User: Which surface of this bacterial ArsR-type helix-turn-helix protein does the nanobody cover?
Target: MARAATTADAFNAVAEPRRRQILDLLAQRERPVNDLVELLGLAQPQVSKHLRVLREVDLVHVRDEGRQRMYRINPGPLRDIHDWLRKYEQFWTERFDLMDTVLQELIEEDADDHD
Starting nanobody: QVQLQESGGGLVQAGGSLRLSCAASGGTDTLVYMAWFRQAPGKAREFAAGIHSVFESTDYEDSVKGRFTISRDNAKNTMYLQMNSLKPEDTAVYYCAAGQGLFLFNPGAESNYSYWGKGTQVTVSS

A model of the two together, with the target as the first chain:
Amino acid sequence: MARAATTADAFNAVAEPRRRQILDLLAQRERPVNDLVELLGLAQPQVSKHLRVLREVDLVHVRDEGRQRMYRINPGPLRDIHDWLRKYEQFWTERFDLMDTVLQELIEEDADDHD
Amino acid sequence: QVQLQESGGGLVQAGGSLRLSCAASGGTDTLVYMAWFRQAPGKAREFAAGIHSVFESTDYEDSVKGRFTISRDNAKNTMYLQMNSLKPEDTAVYYCAAGQGLFLFNPGAESNYSYWGKGTQVTVSS
Repeated sequence: MARAATTADAFNAVAEPRRRQILDLLAQRERPVNDLVELLGLAQPQVSKHLRVLREVDLVHVRDEGRQRMYRINPGPLRDIHDWLRKYEQFWTERFDLMDTVLQELIEEDADDHD
Repeated sequence: QVQLQESGGGLVQAGGSLRLSCAASGGTDTLVYMAWFRQAPGKAREFAAGIHSVFESTDYEDSVKGRFTISRDNAKNTMYLQMNSLKPEDTAVYYCAAGQGLFLFNPGAESNYSYWGKGTQVTVSS
């Protein structure tokens, strides 16, 4: 029996950038592993390993749909992280609004040039 | 592709109310975060209110908190902004925007939003 996810488990799981990318994609809709492999450009064993970590801490659920296993986000354990970060949102917004805007513009220019 | 269409703008006297709508069409994906931005004459476009579809949480700029209420009807793929106690300072073009990132720390950064409407004019007369 898997233990219930804790806030520490959820923080640890989302520390990995690829797992954050997986959660972003699953927030949009349920997806099979092959979708995630294609969208992330990772090997299937890597995606499967990340999905196992996310399942173990109850951040994603899986169901059968015909021949495919469909993964979906389970936002409940992430709500504590979300709520915690929201307490500090005003600090980041007030202090770094201009800096963040400039950085986002630079990131967008670099990404466009790179592609 | 996803298209956002605003409606409900217009001319209203100070103290009045308006309700803006933003209908999303052209896609099947959940728009994870939807927001209203506004641009007053001669000013930069600024965040006004946003709603997170996954966590069902809301964010408001301080100047509209308590007067504006954002809501979303996921079945209709439509977001609403109820604007009460309107002031002349609320005069602006209001834009609907949508992003797909689950972890949005700075809703005021326009780069977080992949889809934008064309805007609807709100004019509040004194």

Model: A mostly helical patch, running from target L23 to R29 and from I73 to E89, where hydrophobic side chains lie among charged ones. Numbering is sequential along each chain, with no antibody scheme. All structures here are computer models, and all effects on binding are predicted from them, not measured.

User: Is the binder worse after F55->W in CDR2?

Model: Yes, it is predicted to bind worse. Binder F55 rests against target P75, L78, R79 and H82, and its backbone hydrogen-bonds to R79. With tryptophan, no reliable pose emerges; the larger ring may not fit.

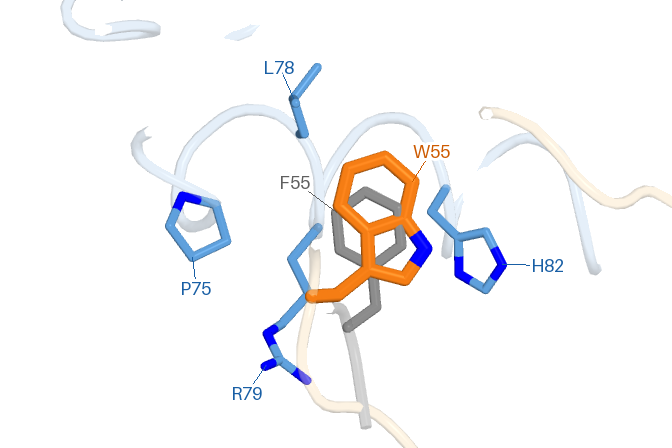
F55->W beside target P75, L78, R79 and H82, with the old side chain gray, the new one orange and target residues blue. Each close-up shows one of several predicted models, with close polar atoms joined by dashes; some don't hold up in repeat predictions, and the text doesn't count them.

User: Is the CDR3 mutant F103->E a tighter or looser binder?

Model: Looser, by prediction. Binder F103 lies against target L78, while the mutant has no dependable placement. A charge is probably costly beside that leucine.

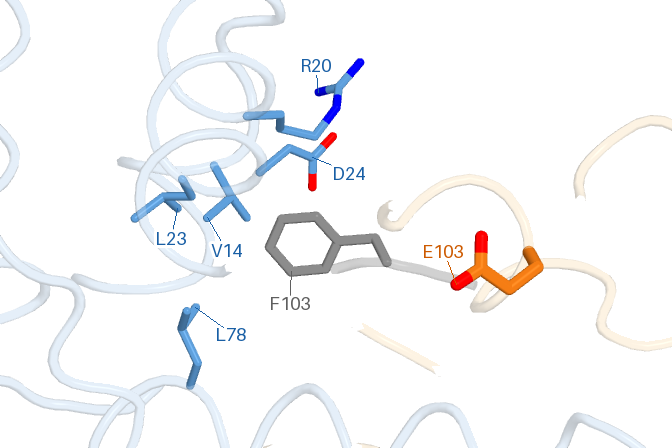
F103->E laid onto the earlier pose, near target V14, L23 and L78.

User: Is F103->Y a poorer binder than the best design so far?

Model: Yes, it is modelled as poorer, with an uncertain pose. The ring survives, so the added hydroxyl may be too polar or bulky for the spot by target L78.

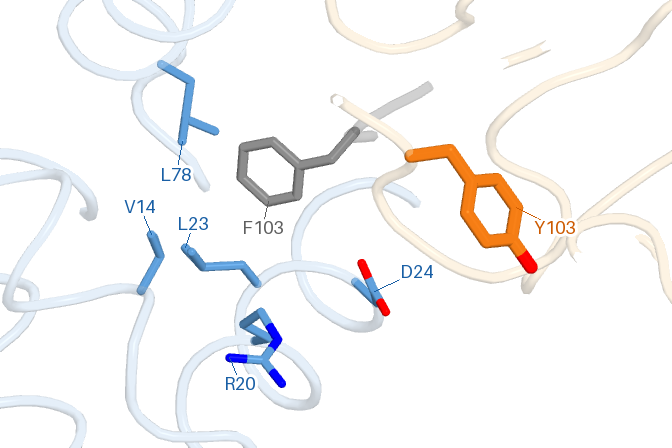
F103->Y near target V14, L23 and L78.

User: Do F55->G and D59->K together improve or worsen binding?

Model: They worsen predicted binding, and the pose becomes unclear. Glycine removes the ring that covers target P75 and L78, while lysine puts a positive charge where binder D59 forms a salt bridge with target R86. Either swap could be responsible.

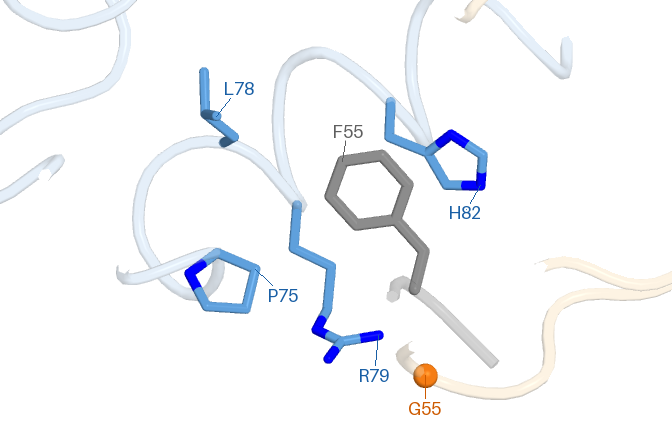
F55->G laid onto the earlier pose, with target P75, L78, R79 and H82.

User: Is the binder worse after V32->L in CDR1?

Model: Yes, it is expected to bind worse. Binder V32 touches target A27, and the mutant finds no convincing position. There may be no room for a longer side chain.

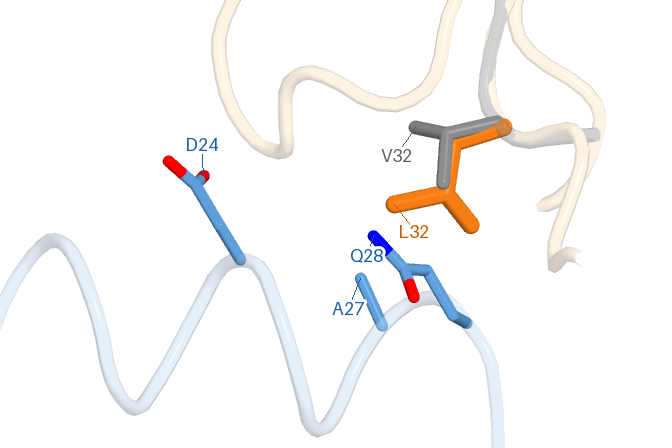
V32->L laid onto the earlier pose, near target D24, A27 and Q28.

User: Does L102->W in CDR3 bind more tightly or more loosely?

Model: More loosely, in the prediction. Binder L102 nestles against target L23, D24 and I73, with a backbone hydrogen bond to D24. Tryptophan leaves the docking in doubt, perhaps through crowding.

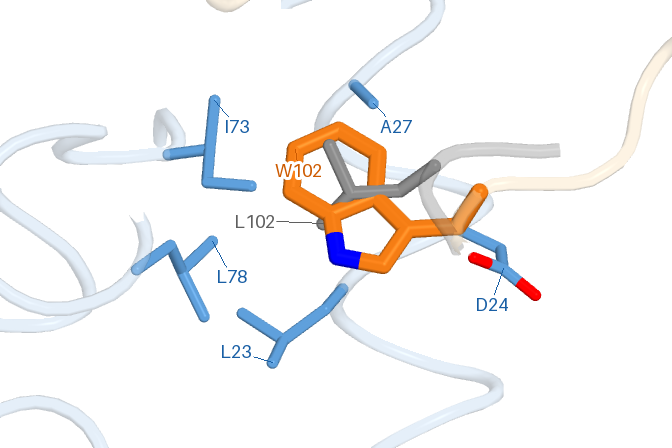
L102->W among target L23, D24, A27, I73 and L78.

User: Is the CDR1 mutant D29->I a poorer binder?

Model: Yes, it is computed to be poorer. Binder D29 contacts target Q28 and forms a salt bridge with R29. Isoleucine cannot pair with that charge, and the mutant has no trustworthy pose.

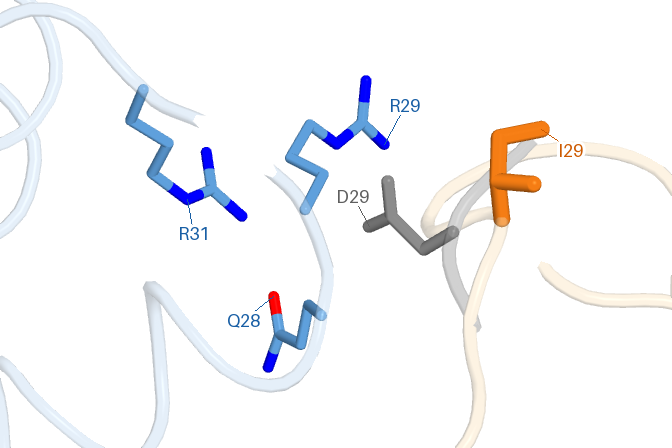
D29->I near target Q28, R29 and R31.

User: Does L102->Q improve or worsen binding?

Model: It worsens predicted binding, without a settled pose. Glutamine is near leucine in size but polar, so the site by target L23 and I73 seems to need hydrophobicity as well as fit.

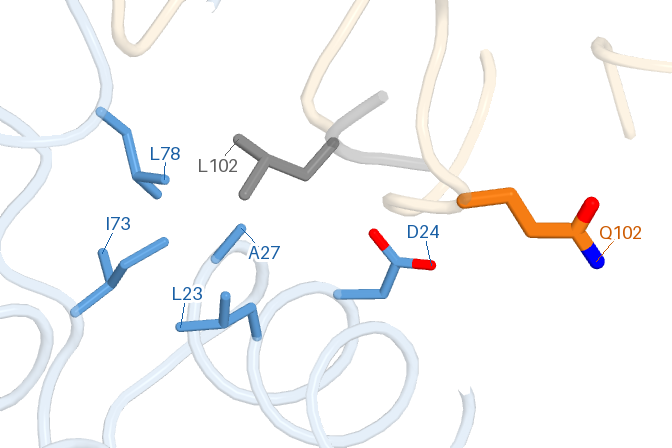
L102->Q laid onto the earlier pose, among target L23, D24, I73 and L78.

User: Is the binder worse after D59->Y in CDR2?

Model: No, it is predicted to bind about the same. Aspartate pairs with target R86 but sits near the like-charged E89. Tyrosine lies against both, plausibly offsetting the lost salt bridge with packing and less repulsion. The starting design remains the best so far.

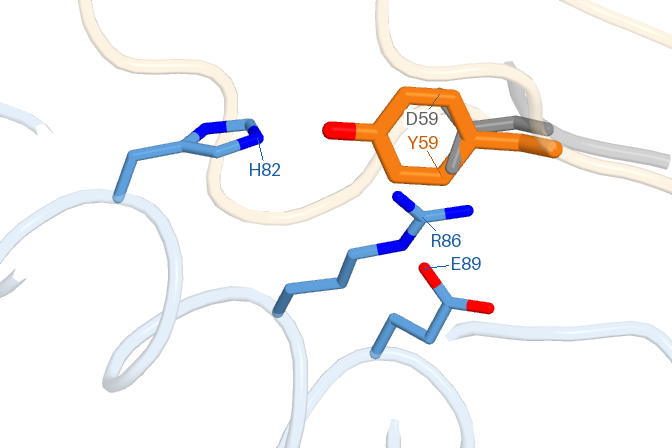
D59->Y beside target H82, R86 and E89.

User: Is L102->Y tighter or looser?

Model: Looser, as modelled, and its placement is doubtful. Taken with tryptophan and glutamine, this suggests that the space by target L23 and I73 suits a compact, nonpolar side chain.

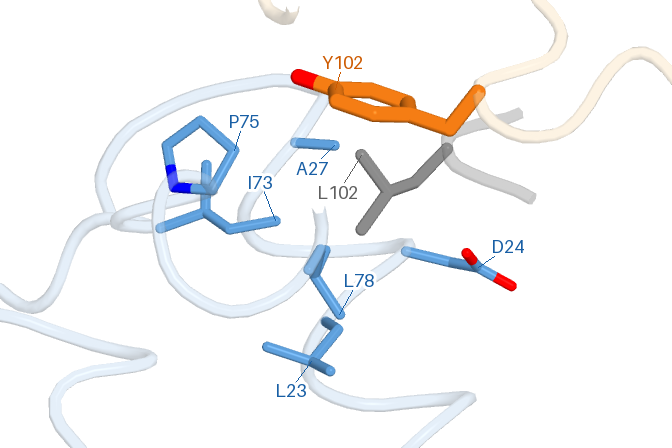
L102->Y among target L23, D24, A27, I73 and L78.

User: Is D29->E a poorer binder?

Model: Yes, it is expected to be poorer, and no firm pose appears. The charge is kept, so the pairing with target R29 may also depend on aspartate's shorter reach.

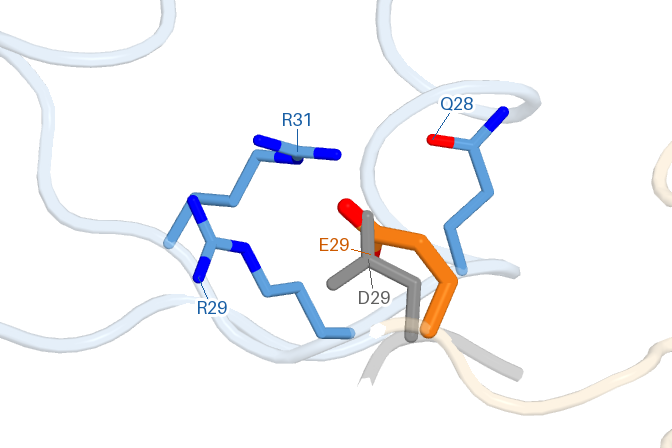
D29->E near target Q28, R29 and R31.

User: Does A109->R in CDR3 improve or worsen binding?

Model: It greatly improves predicted binding, and this mutant becomes the best design so far. Neither residue touches the target steadily, but contacts shift elsewhere. Binder V54 gains target I73, F103 gains H82, and the L104 backbone hydrogen-bonds to H82. Binder D59 is no longer close to target E89, while L102 stops packing against D24 and I73. Arginine may reshape the loop or attract acidic target residues from a distance; the contacts do not settle this.

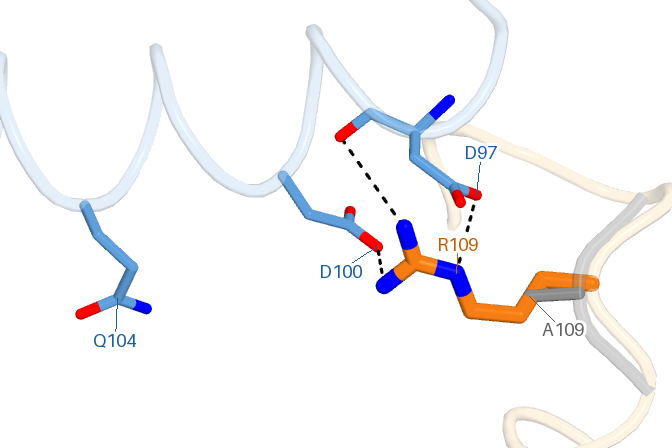
A109->R with target D97, D100 and Q104.

User: Is that design worse after F103->H plus R109->H?

Model: Yes, it is predicted to bind far worse, with no credible pose. Binder F103 now lies against target L78, I81 and H82. One histidine makes that ring more polar, and the other gives up most of the charge at binder position 109. Their effects cannot be separated.

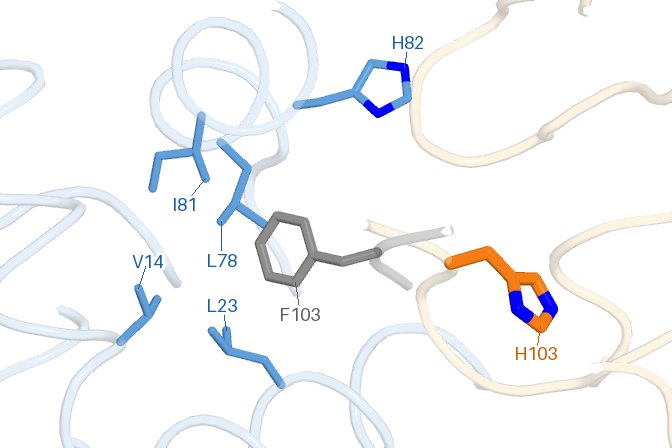
F103->H near target L78, I81 and H82.

User: Is D29->K tighter or looser than the best design so far?

Model: Far looser, by prediction, and the pose is unresolved. Binder D29 here forms salt bridges with both target R29 and R31, which would probably repel lysine.

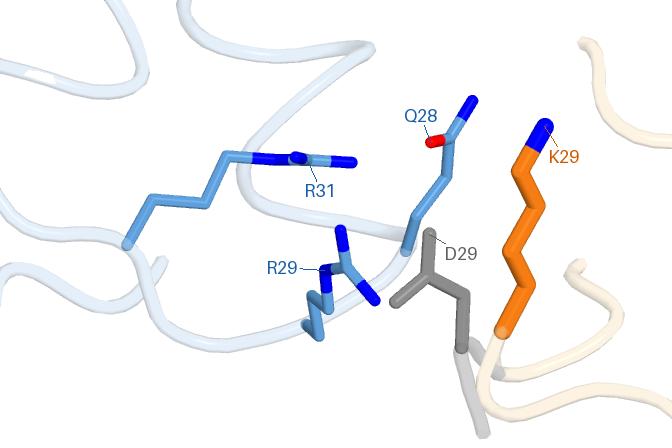
D29->K near target Q28, R29 and R31.

User: Is R109->D a poorer binder?

Model: Yes, it is computed to be poorer. Neither residue makes a lasting target contact. Binder L102 regains target I73 and F105 reaches W92, but V54 loses I73 and L104 loses its backbone bond to H82. This fits an indirect benefit from positive charge, without proving it.

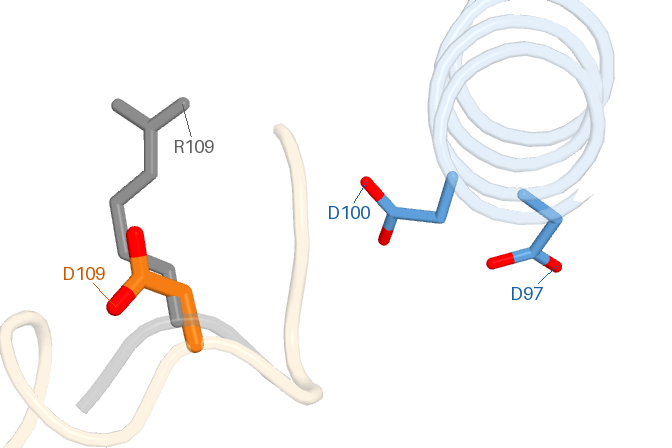
R109->D with target D97 and D100.

User: Does L104->I in CDR3 improve or worsen binding?

Model: It improves predicted binding, so the swap joins R109 in the best design so far. Both residues hydrogen-bond through their backbone to target H82 and R86, and binder F103 loses its contact with I81. The contacts do not explain the gain, though isoleucine's branching near the backbone might steady the loop.

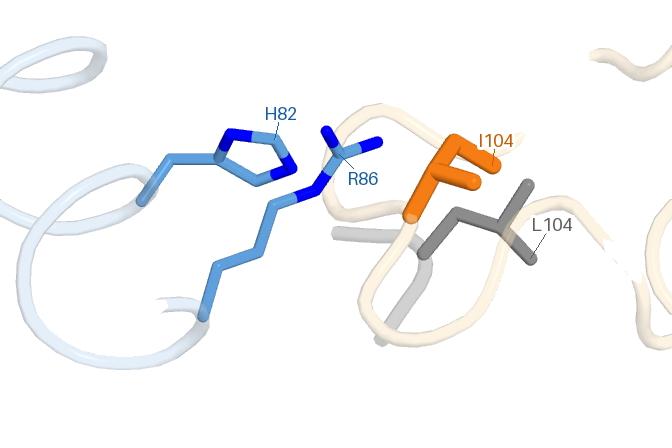
L104->I beside target H82 and R86.

User: Is the binder worse after D59->S?

Model: Yes, it is expected to bind far worse. The salt bridge to target R86 becomes a plain hydrogen bond, and binder I104 loses its backbone bond to R86. Serine offers neither aspartate's charge nor tyrosine's broad surface, which may explain the drop, though the tyrosine result comes from the starting design.

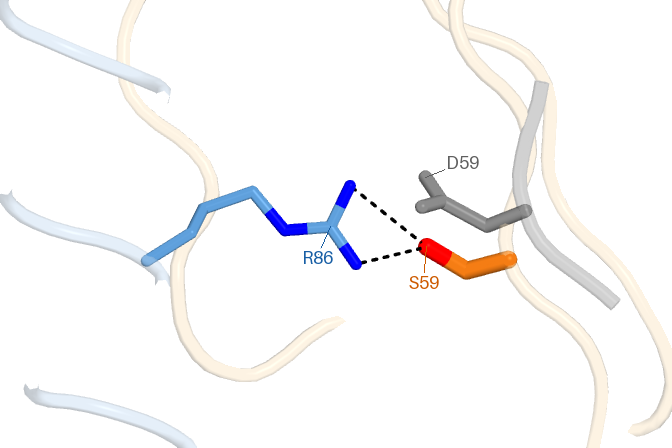
D59->S beside target R86.

User: With G101->K and F105->M together in CDR3, is binding tighter or looser?

Model: Tighter, as modelled, and both swaps are kept. Binder K101, like the glycine, only grazes target D24. M105 keeps the phenylalanine's contact with target L85 and adds H82, while binder F103 regains I81. Flexible methionine may fit this helix more closely, but neither swap can be credited alone.

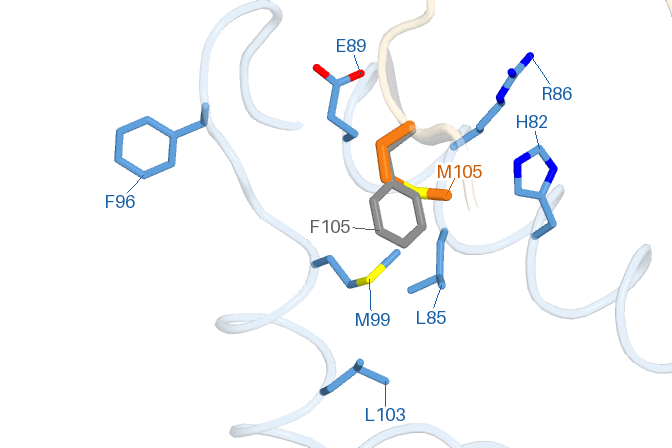
F105->M near target H82, L85 and R86.

User: Which design is best overall?

Model: The one carrying G101->K, L104->I, F105->M and A109->R. It is predicted to bind far better than the start, with a confidently modelled interface.
Final nanobody: QVQLQESGGGLVQAGGSLRLSCAASGGTDTLVYMAWFRQAPGKAREFAAGIHSVFESTDYEDSVKGRFTISRDNAKNTMYLQMNSLKPEDTAVYYCAAGQKLFIMNPGRESNYSYWGKGTQVTVSS

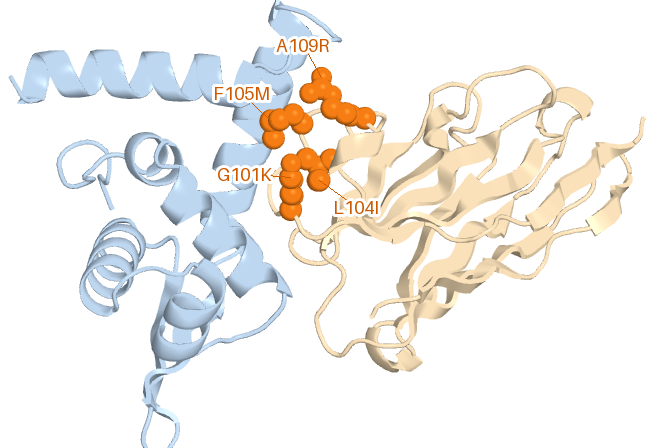
The final complex, with the target pale blue, the binder pale orange and side chains that differ from the start as orange spheres.

User: What does this target want from a binder?

Model: The predictions favor a closely fitted hydrophobic core. Binder F55 covers target P75, L78, R79 and H82; L102 meets A27, I73 and L78; F103 meets V14, I81 and H82; and V32 touches A27. Bulkier or more polar replacements at these positions fare worse.

Around that core, they favor aspartate at binder 29 for target R29 and R31, and aspartate at binder 59 for target R86, where tyrosine is tolerated in the starting design. In CDR3 they favor isoleucine at 104, whose backbone bonds to target H82 and R86, the K101 and M105 pair, and arginine at 109 despite its lack of steady contact.

They argue against enlarging the core residues, replacing binder D29 even with glutamate, and putting serine at binder 59 or aspartate at binder 109.